A phenylalanine in a loop marks the site where an antibody Fv meets its target, a MoaD/ThiS family protein from Gammaproteobacteria. All structures and outcomes here are computed predictions, and none comes from an experiment.

The target sequence is: MNDLSAASETREVGINLFGGFRQFRKESTLSVNMESTFTVADLRRKVAGVFADDQEALSLLKASAFATDTRVLDETETVPTDVALALLPPVCGG

The starting design is: VH: EVQLVESGGGVVQPGRSLRLSCAASEFSKGYLFSHWVRQAPGKGLEWVALILRDGSIKYYADSVKGRFTISRDNSKNTLYLQMNSLRAEDTAVYYCARDYLEKNGPPYGMDVWGQGTTVTVSS VL: EIVMTQSPAFMSATPGDKVNISCKASQDIVDVLNWYQQKPGEAAIFIIQEADILHPGISPRFSGSGYGTDFTLTINNIESEDAAYYFCLQYFDYLYTFGGGTKVEIK

The predicted pose of the binder on its target:
């Protein structure tokens, strides 16, 4: 019996972690599987699932921005393909 | 290969203003932040400021906050540092630098540097 | 602000020596620290990424170690071409800071 995975239009998305997120993960990047088309809100939700058991990480995530090398992304926009992504926490006391 | 070239340095009196520029030879690779860094004569390096390419994120060292403004003009691929209310302690060689950002790799902290431009603030 | 304390400020070495340069951070920065080499009038050369990853094309005589607050750059079998200014950089948060630098002379 062959185990058939549904052919999906998912892709692996890498996110560079900055600041306090490095305290929650040893690796400098986080990889998640996403639909071929997704919004920033969708990505935030997927990342929240990764940190589901860590309230401090979830609080930081709510206050953080997703960015490309050129700009901060809006919550409702579709995340561009073939770009580097960064998760940028705020700076306290700034 | 990216090359960064600073310009706009010179000799100015305290209290005056100066604007530094940093031109990039190409944008073949992605960068997260652009930076200004300075080195006073006989001293170590001091980070001055950073900016994201769209200008939405900027941070400054306490020593220059309120006096210096980092900015960029993406149509000219040029980074700027507007330096107001200059003081003798601002005398330094000023470098621009960039953080390379790979799609699936860790960000490099300031992996490309310019050759520097000299600012002298004296009466 | 994260303070990086680098030592020594200068040293003189003989070809063939093993040289250690120290950077200490005022708080835990995990491994988010780079090492650079800078010769007068030249661009900085990126030598060690994230405390211990040798940059491609850099001599394997260079190595880095450390985690948390204490970091070391090691130059094995030092050569005359290694005479330079060496510095560490933390980029754990957006207020990047450098170590004070180490001038290495070869005699």

Numbering runs sequentially along each chain. Binder residues are labelled VH or VL, and unlabelled residues belong to the target. At the start, the phenylalanine, F18, lies against VH L32 and VH P107, while R22 forms salt bridges with VL D31 and VL E50. Each trial is made from the current lead, initially the starting design, and compared with it. Only improvements carry forward.

What happens with VH L32→I, where the CDR-H1 leucine rests on F18, together with VL H55→Q, at a position with no lasting target contact?

The pair is predicted to stabilize the complex and becomes the current lead. VH I32 lies against D69, and VH L101 takes up contact with F18. VL Q55 remains uninvolved, so repacking around the isoleucine is the likelier cause, though neither mutation is tested alone.

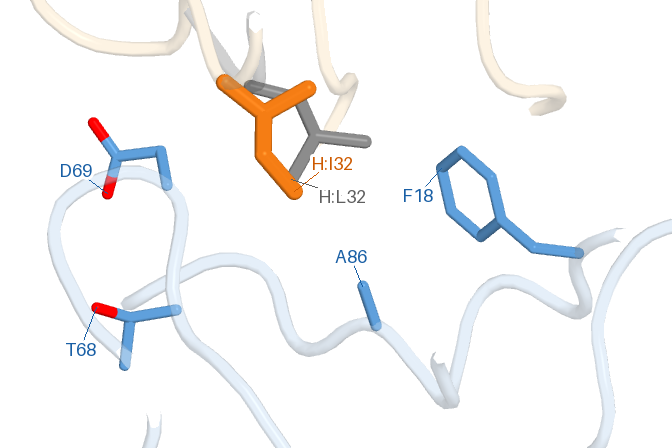
VH L32→I is shown near F18 and D69, with the old side chain gray, the new one orange and target residues blue. Throughout, dashed lines are the polar contacts of just the one model drawn; the text follows the consensus of the predictions, so the two can differ.

How does VH K103→P fare with VL Y94→S? The CDR-H3 lysine touches D82, V83 and A84 and forms a salt bridge with D82. The CDR-L3 tyrosine covers P89 and V91 and hydrogen-bonds to the P89 backbone.

The prediction is a less stable complex. Proline reaches only A84, and serine just grazes V91. Both smaller residues give up packing and a polar interaction, so either could be responsible.

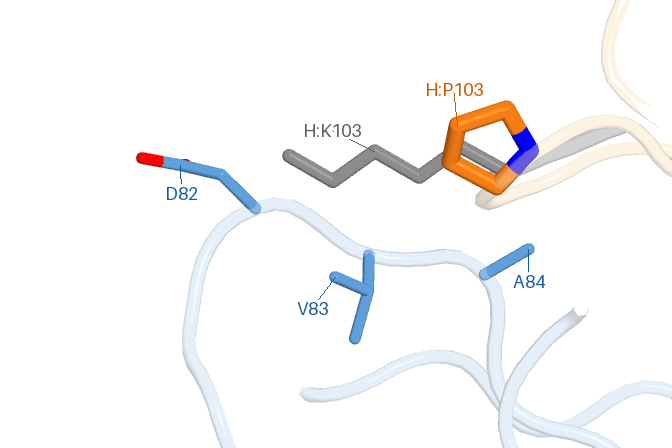
VH K103→P appears beside D82, V83 and A84.

What about VH Y31→R, VH D54→L and VH P106→R together? The tyrosine brushes D69, and the proline skims N16, S28 and T29. The CDR-H2 aspartate touches T70 and R71 and hydrogen-bonds to the backbones of T70 and V72.

This trial is predicted to destabilize the complex greatly. No reliable binding arrangement emerges, so the new contacts are unknown. Leucine's inability to make side-chain hydrogen bonds may matter, but so may the bulky, charged arginines.

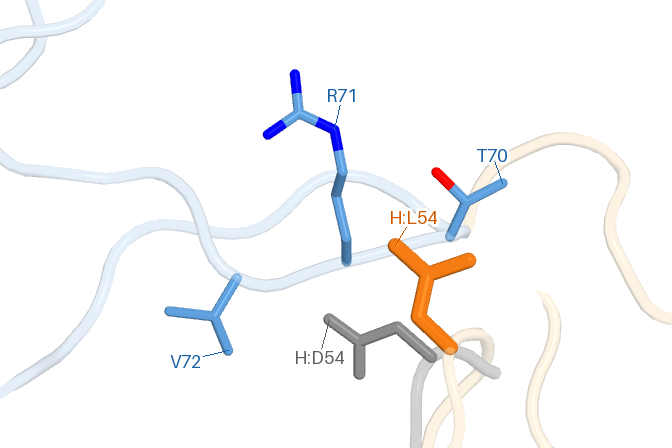
VH D54→L is laid onto the earlier design's pose, next to T70, R71 and V72.

What follows from combining VH L52→M, VH K103→L and VH P107→G? The original leucine touches R71, the lysine spans D82 to A84, and the proline meets F18 and S28.

Together they are predicted to stabilize the complex, and all three enter the current lead. VH M52 reaches R71, V72 and L88. VH L103 stays against D82 and V83 without a salt bridge. VH G107 hardly meets N16, but its neighbor VH Y108 now hydrogen-bonds to the N16 backbone and leans on F18. Methionine's reach and a more flexible CDR-H3 plausibly help, although their shares cannot be separated.

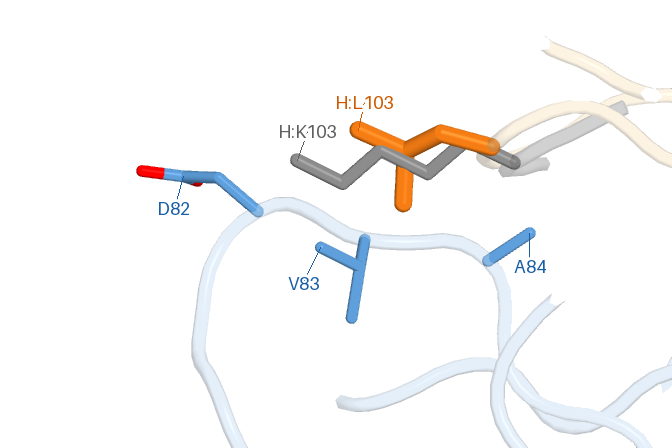
VH K103→L is drawn with D82, V83 and A84.

What if the reversions VH L103→K and VH G107→P accompany VL Y91→V? The leucine touches D82 and V83, the glycine grazes N16, and the tyrosine lightly meets F18 and G19.

The combination is predicted to destabilize the complex. The D82 salt bridge returns and proline contacts N16 and F18, but VH Y108 loses its backbone hydrogen bond, and VL V91 makes no lasting contact. Proline may hinder its neighbor, though the VL mutation could also explain the decline.

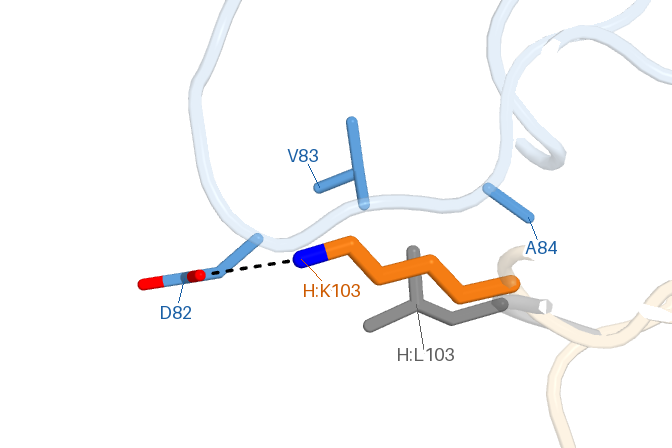
VH L103→K sits alongside D82, V83 and A84.

How do VH L101→F and VH Y108→H affect things? The leucine touches N16, D69 and A84, while the tyrosine lies along N16, L17 and F18 and bonds to the N16 backbone.

Predicted stability falls. Phenylalanine adds F18, L85 and A86 to the leucine's contacts, but histidine keeps only F18. Losing the tyrosine's hold on the strand may outweigh the added packing, or the phenylalanine may fit awkwardly.

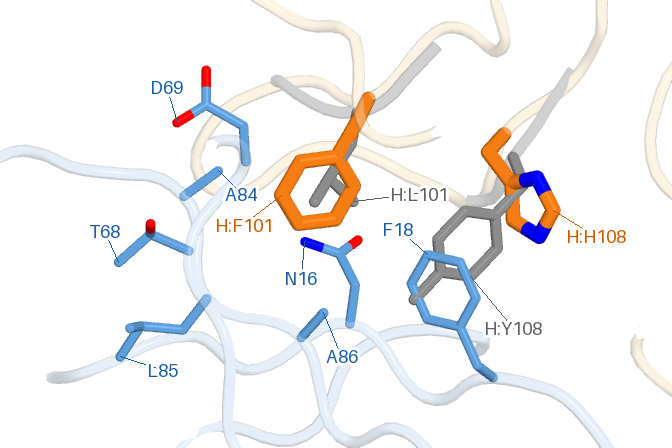
VH L101→F and VH Y108→H are shown among N16, F18, D69 and A84 to A86.

What does VL F92→H do, given that this phenylalanine lies over G19 and G20?

Predicted stability is essentially unchanged, and the current lead stays. Histidine turns to Q23, touching it and forming a hydrogen bond. Elsewhere, VH E102 gains a bond to N16 as VH Y108 loses one. The exchanges appear to balance.

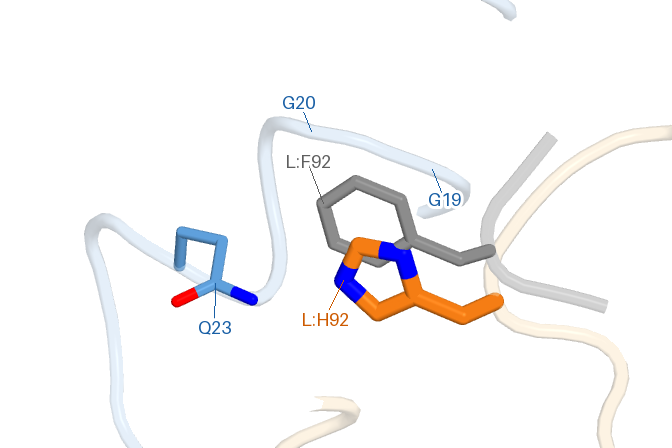
VL F92→H appears with G19, G20 and Q23.

And VL Y91→W, at the tyrosine that only brushes F18 and G19?

This single mutation is predicted to destabilize the complex severely. Tryptophan finds no consistent contact, VH Y108 loses its bond to N16, and VL Y94 leaves F18. Since the earlier valine variant also loses that bond, VL Y91 may help position the surrounding loops in a way that neither replacement can.

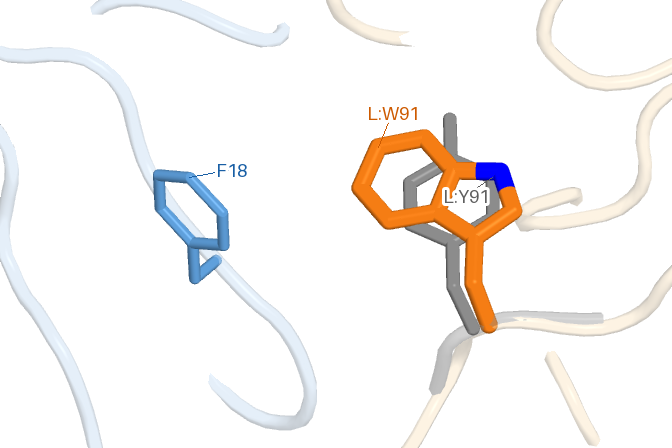
VL Y91→W is pictured with F18.

What comes of VH M52→L, VH Y108→S and VL V32→L? The methionine touches R71, V72 and L88, the tyrosine covers N16 to F18, and the CDR-L1 valine meets R22.

A large destabilization is predicted. VH L52 retains only R71, and VH S108 scarcely reaches F18, while VL L32 keeps R22 and adds G19. VH F33 and VL Y94 also lose F18. Thinner packing around F18 and L88 is a likely cause, but no one mutation can be blamed.

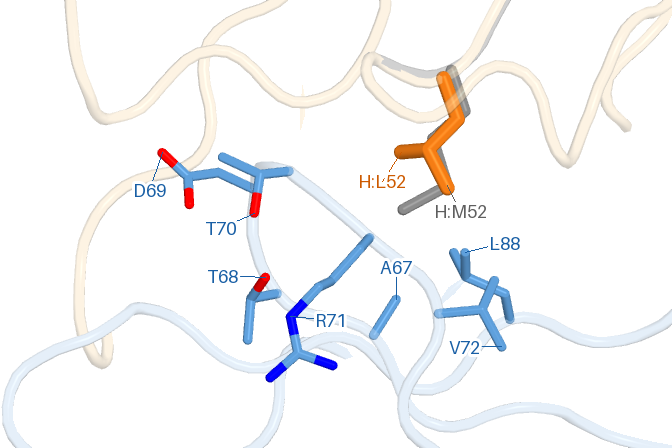
VH M52→L is shown near R71, V72 and L88.

How does VH D54→T play out, where the aspartate touches R71 and bonds to the T70 and V72 backbones?

The complex is predicted to be far less stable. Threonine rests against T70 and R71 but makes neither hydrogen bond. Because this mutation comes alone, it suggests that aspartate anchors CDR-H2 to the target's backbone, a reading consistent with the earlier leucine variant.

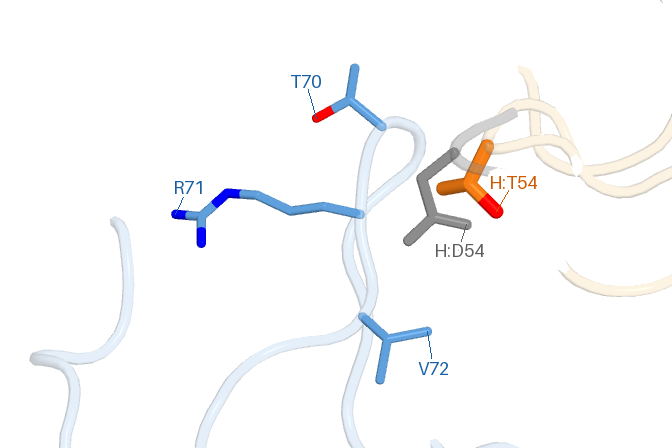
VH D54→T lies beside T70, R71 and V72.

What is the effect of VL Y96→F, on a ring that contacts F18?

Removing the hydroxyl is predicted to destabilize the complex. The ring still meets F18, and the only contact lost is between VH I57 and V91. The contacts do not readily explain this result.

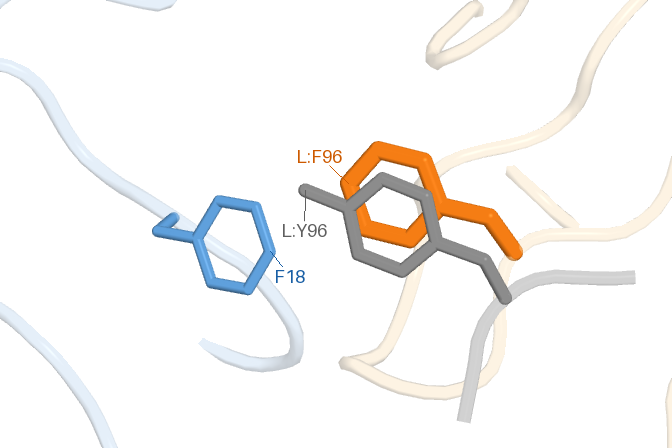
VL Y96→F is drawn next to F18.

What happens when VH Y108→G joins VL V30→P? The tyrosine runs along N16, L17 and F18, and the valine touches Q23.

These mutations are predicted to destabilize the complex. Proline contacts both R22 and Q23, but glycine has no steady partner, and VL Y94 slips off F18. As with histidine and serine at VH 108, losing the tyrosine's packing and hydrogen bond is a plausible cause, though again it is not isolated.

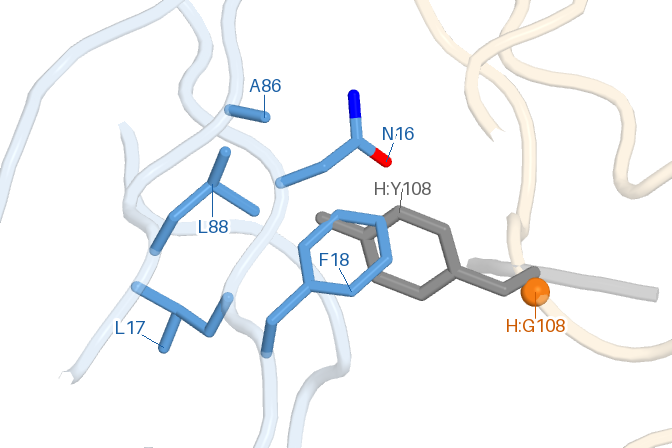
VH Y108→G appears near N16, L17 and F18.

What about VL Y94→N alone, where the tyrosine now touches F18 and P89 and bonds to the P89 backbone?

Predicted stability drops sharply. Asparagine preserves the hydrogen bond but loses the packing against both residues, and VH contacts with N16, L88 and V91 go too. The bond alone appears insufficient without the ring's broad nonpolar surface.

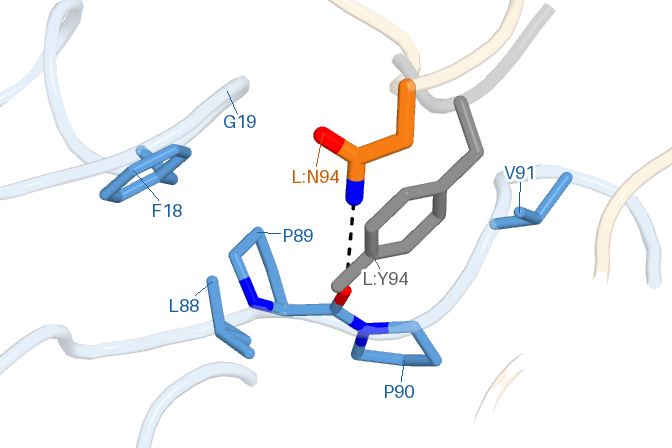
VL Y94→N is shown with F18, P89 and V91.

How does the design respond to VH Y59→V? This CDR-H2 tyrosine touches V91 and hydrogen-bonds to the backbones of V91 and C92.

The mutation is predicted to stabilize the complex and joins the current lead. Valine keeps the V91 contact without those bonds. Meanwhile VL Y94 gains V91, and the VH E102 backbone bonds to N16. A smaller hydrophobic side chain may let the target's tail settle more comfortably between VH and VL.

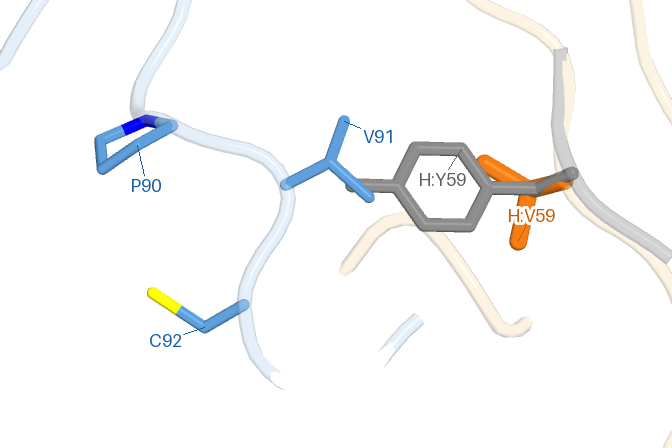
VH Y59→V sits by P90, V91 and C92.

What do VH I57→L and VL V32→T bring, where the isoleucine touches V91 and the valine touches R22?

The complex is predicted to be about as stable as before, so neither is kept. Each replacement retains its predecessor's partner, suggesting that these positions tolerate side chains of similar size.

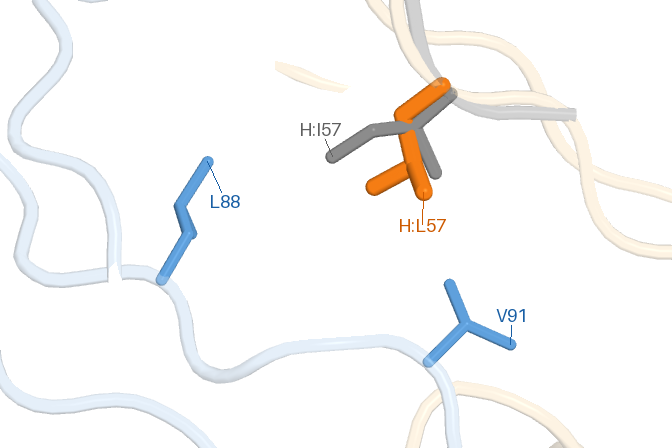
VH I57→L is pictured with L88 and V91.

What if VH G30→R is paired with VL Y94→E? The glycine grazes D69, while the tyrosine covers F18, P89 and V91 and bonds to the P89 backbone.

The pair is predicted to destabilize the complex strongly. Arginine still only grazes D69. Glutamate keeps V91 and bonds to the C92 backbone but leaves F18 and P89. A charged group probably suits this nonpolar patch poorly, although the arginine may contribute.

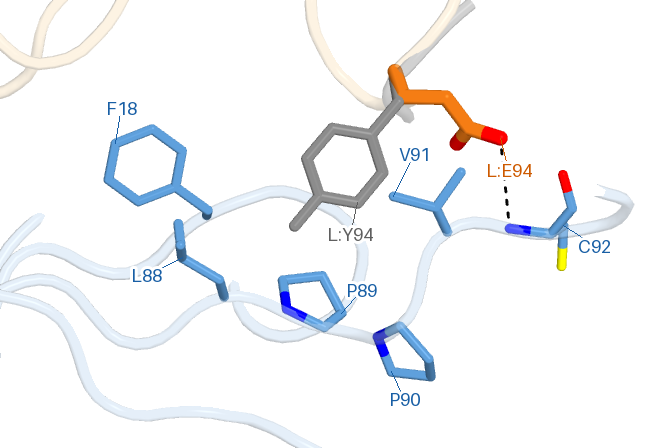
VL Y94→E appears among F18, P89, V91 and C92.

How do VH I57→Y and VL Y94→M fare, with the isoleucine resting on V91 and the original tyrosine spanning F18, P89 and V91?

The prediction is a much less stable complex. VH Y57 touches L88 and V91 and takes over the bond to the P89 backbone, while VL M94 meets F18, G19 and P89. VH I32 and VH M52 both lose L88. The new ring may displace them, or methionine may be a poor substitute for a rigid aromatic group.

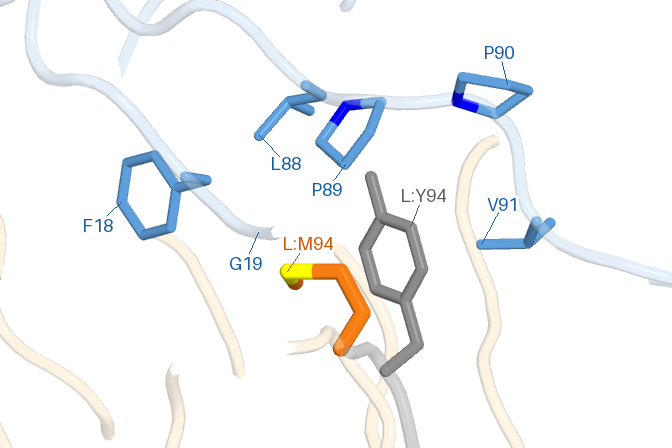
VL Y94→M is drawn with F18, G19, P89 and V91.

Which design is best overall?

It carries VH L32→I, VH L52→M, VH Y59→V, VH K103→L and VH P107→G, with VL unchanged. Its interface is modelled with confidence, and its complex is predicted to be far more stable than the starting one.

Its sequence is: VH: EVQLVESGGGVVQPGRSLRLSCAASEFSKGYIFSHWVRQAPGKGLEWVALIMRDGSIKVYADSVKGRFTISRDNSKNTLYLQMNSLRAEDTAVYYCARDYLELNGPGYGMDVWGQGTTVTVSS VL: EIVMTQSPAFMSATPGDKVNISCKASQDIVDVLNWYQQKPGEAAIFIIQEADILQPGISPRFSGSGYGTDFTLTINNIESEDAAYYFCLQYFDYLYTFGGGTKVEIK

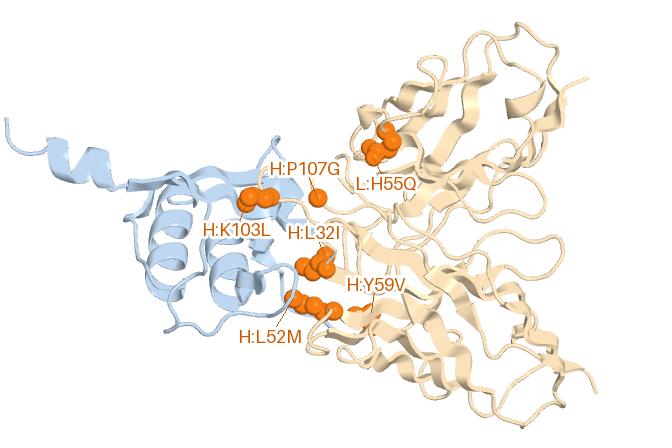
The whole final complex shows the target in pale blue and the binder in pale orange, with side chains that differ from the start as orange spheres.

What does this target want from a binder?

The predictions favor aromatic residues around F18, supplied by VH F33, VH Y108, VL Y94 and VL Y96. Tyrosine seems especially apt at VL 94 and VH 108, where it combines packing with a bond to the target's backbone, although the evidence for VH 108 comes only from combined mutations. Single mutations also support tyrosine at VL 91 and VL 96, and aspartate at VH 54 against T70 to V72.

Around these, the favored design places methionine at VH 52 near V72 and L88, a small hydrophobic residue at VH 59 against V91, and leucine at VH 103 together with glycine at VH 107. It retains salt bridges from VL D31 and VL E50 to R22 and from VH R53 to D69, though no trial tests them. VH 57, VL 32 and VL 92 show some tolerance for change. The predictions argue against removing the key tyrosine rings, enlarging VL 91, or giving up the hydrogen bonds at VH 54, even when other contacts are gained in return.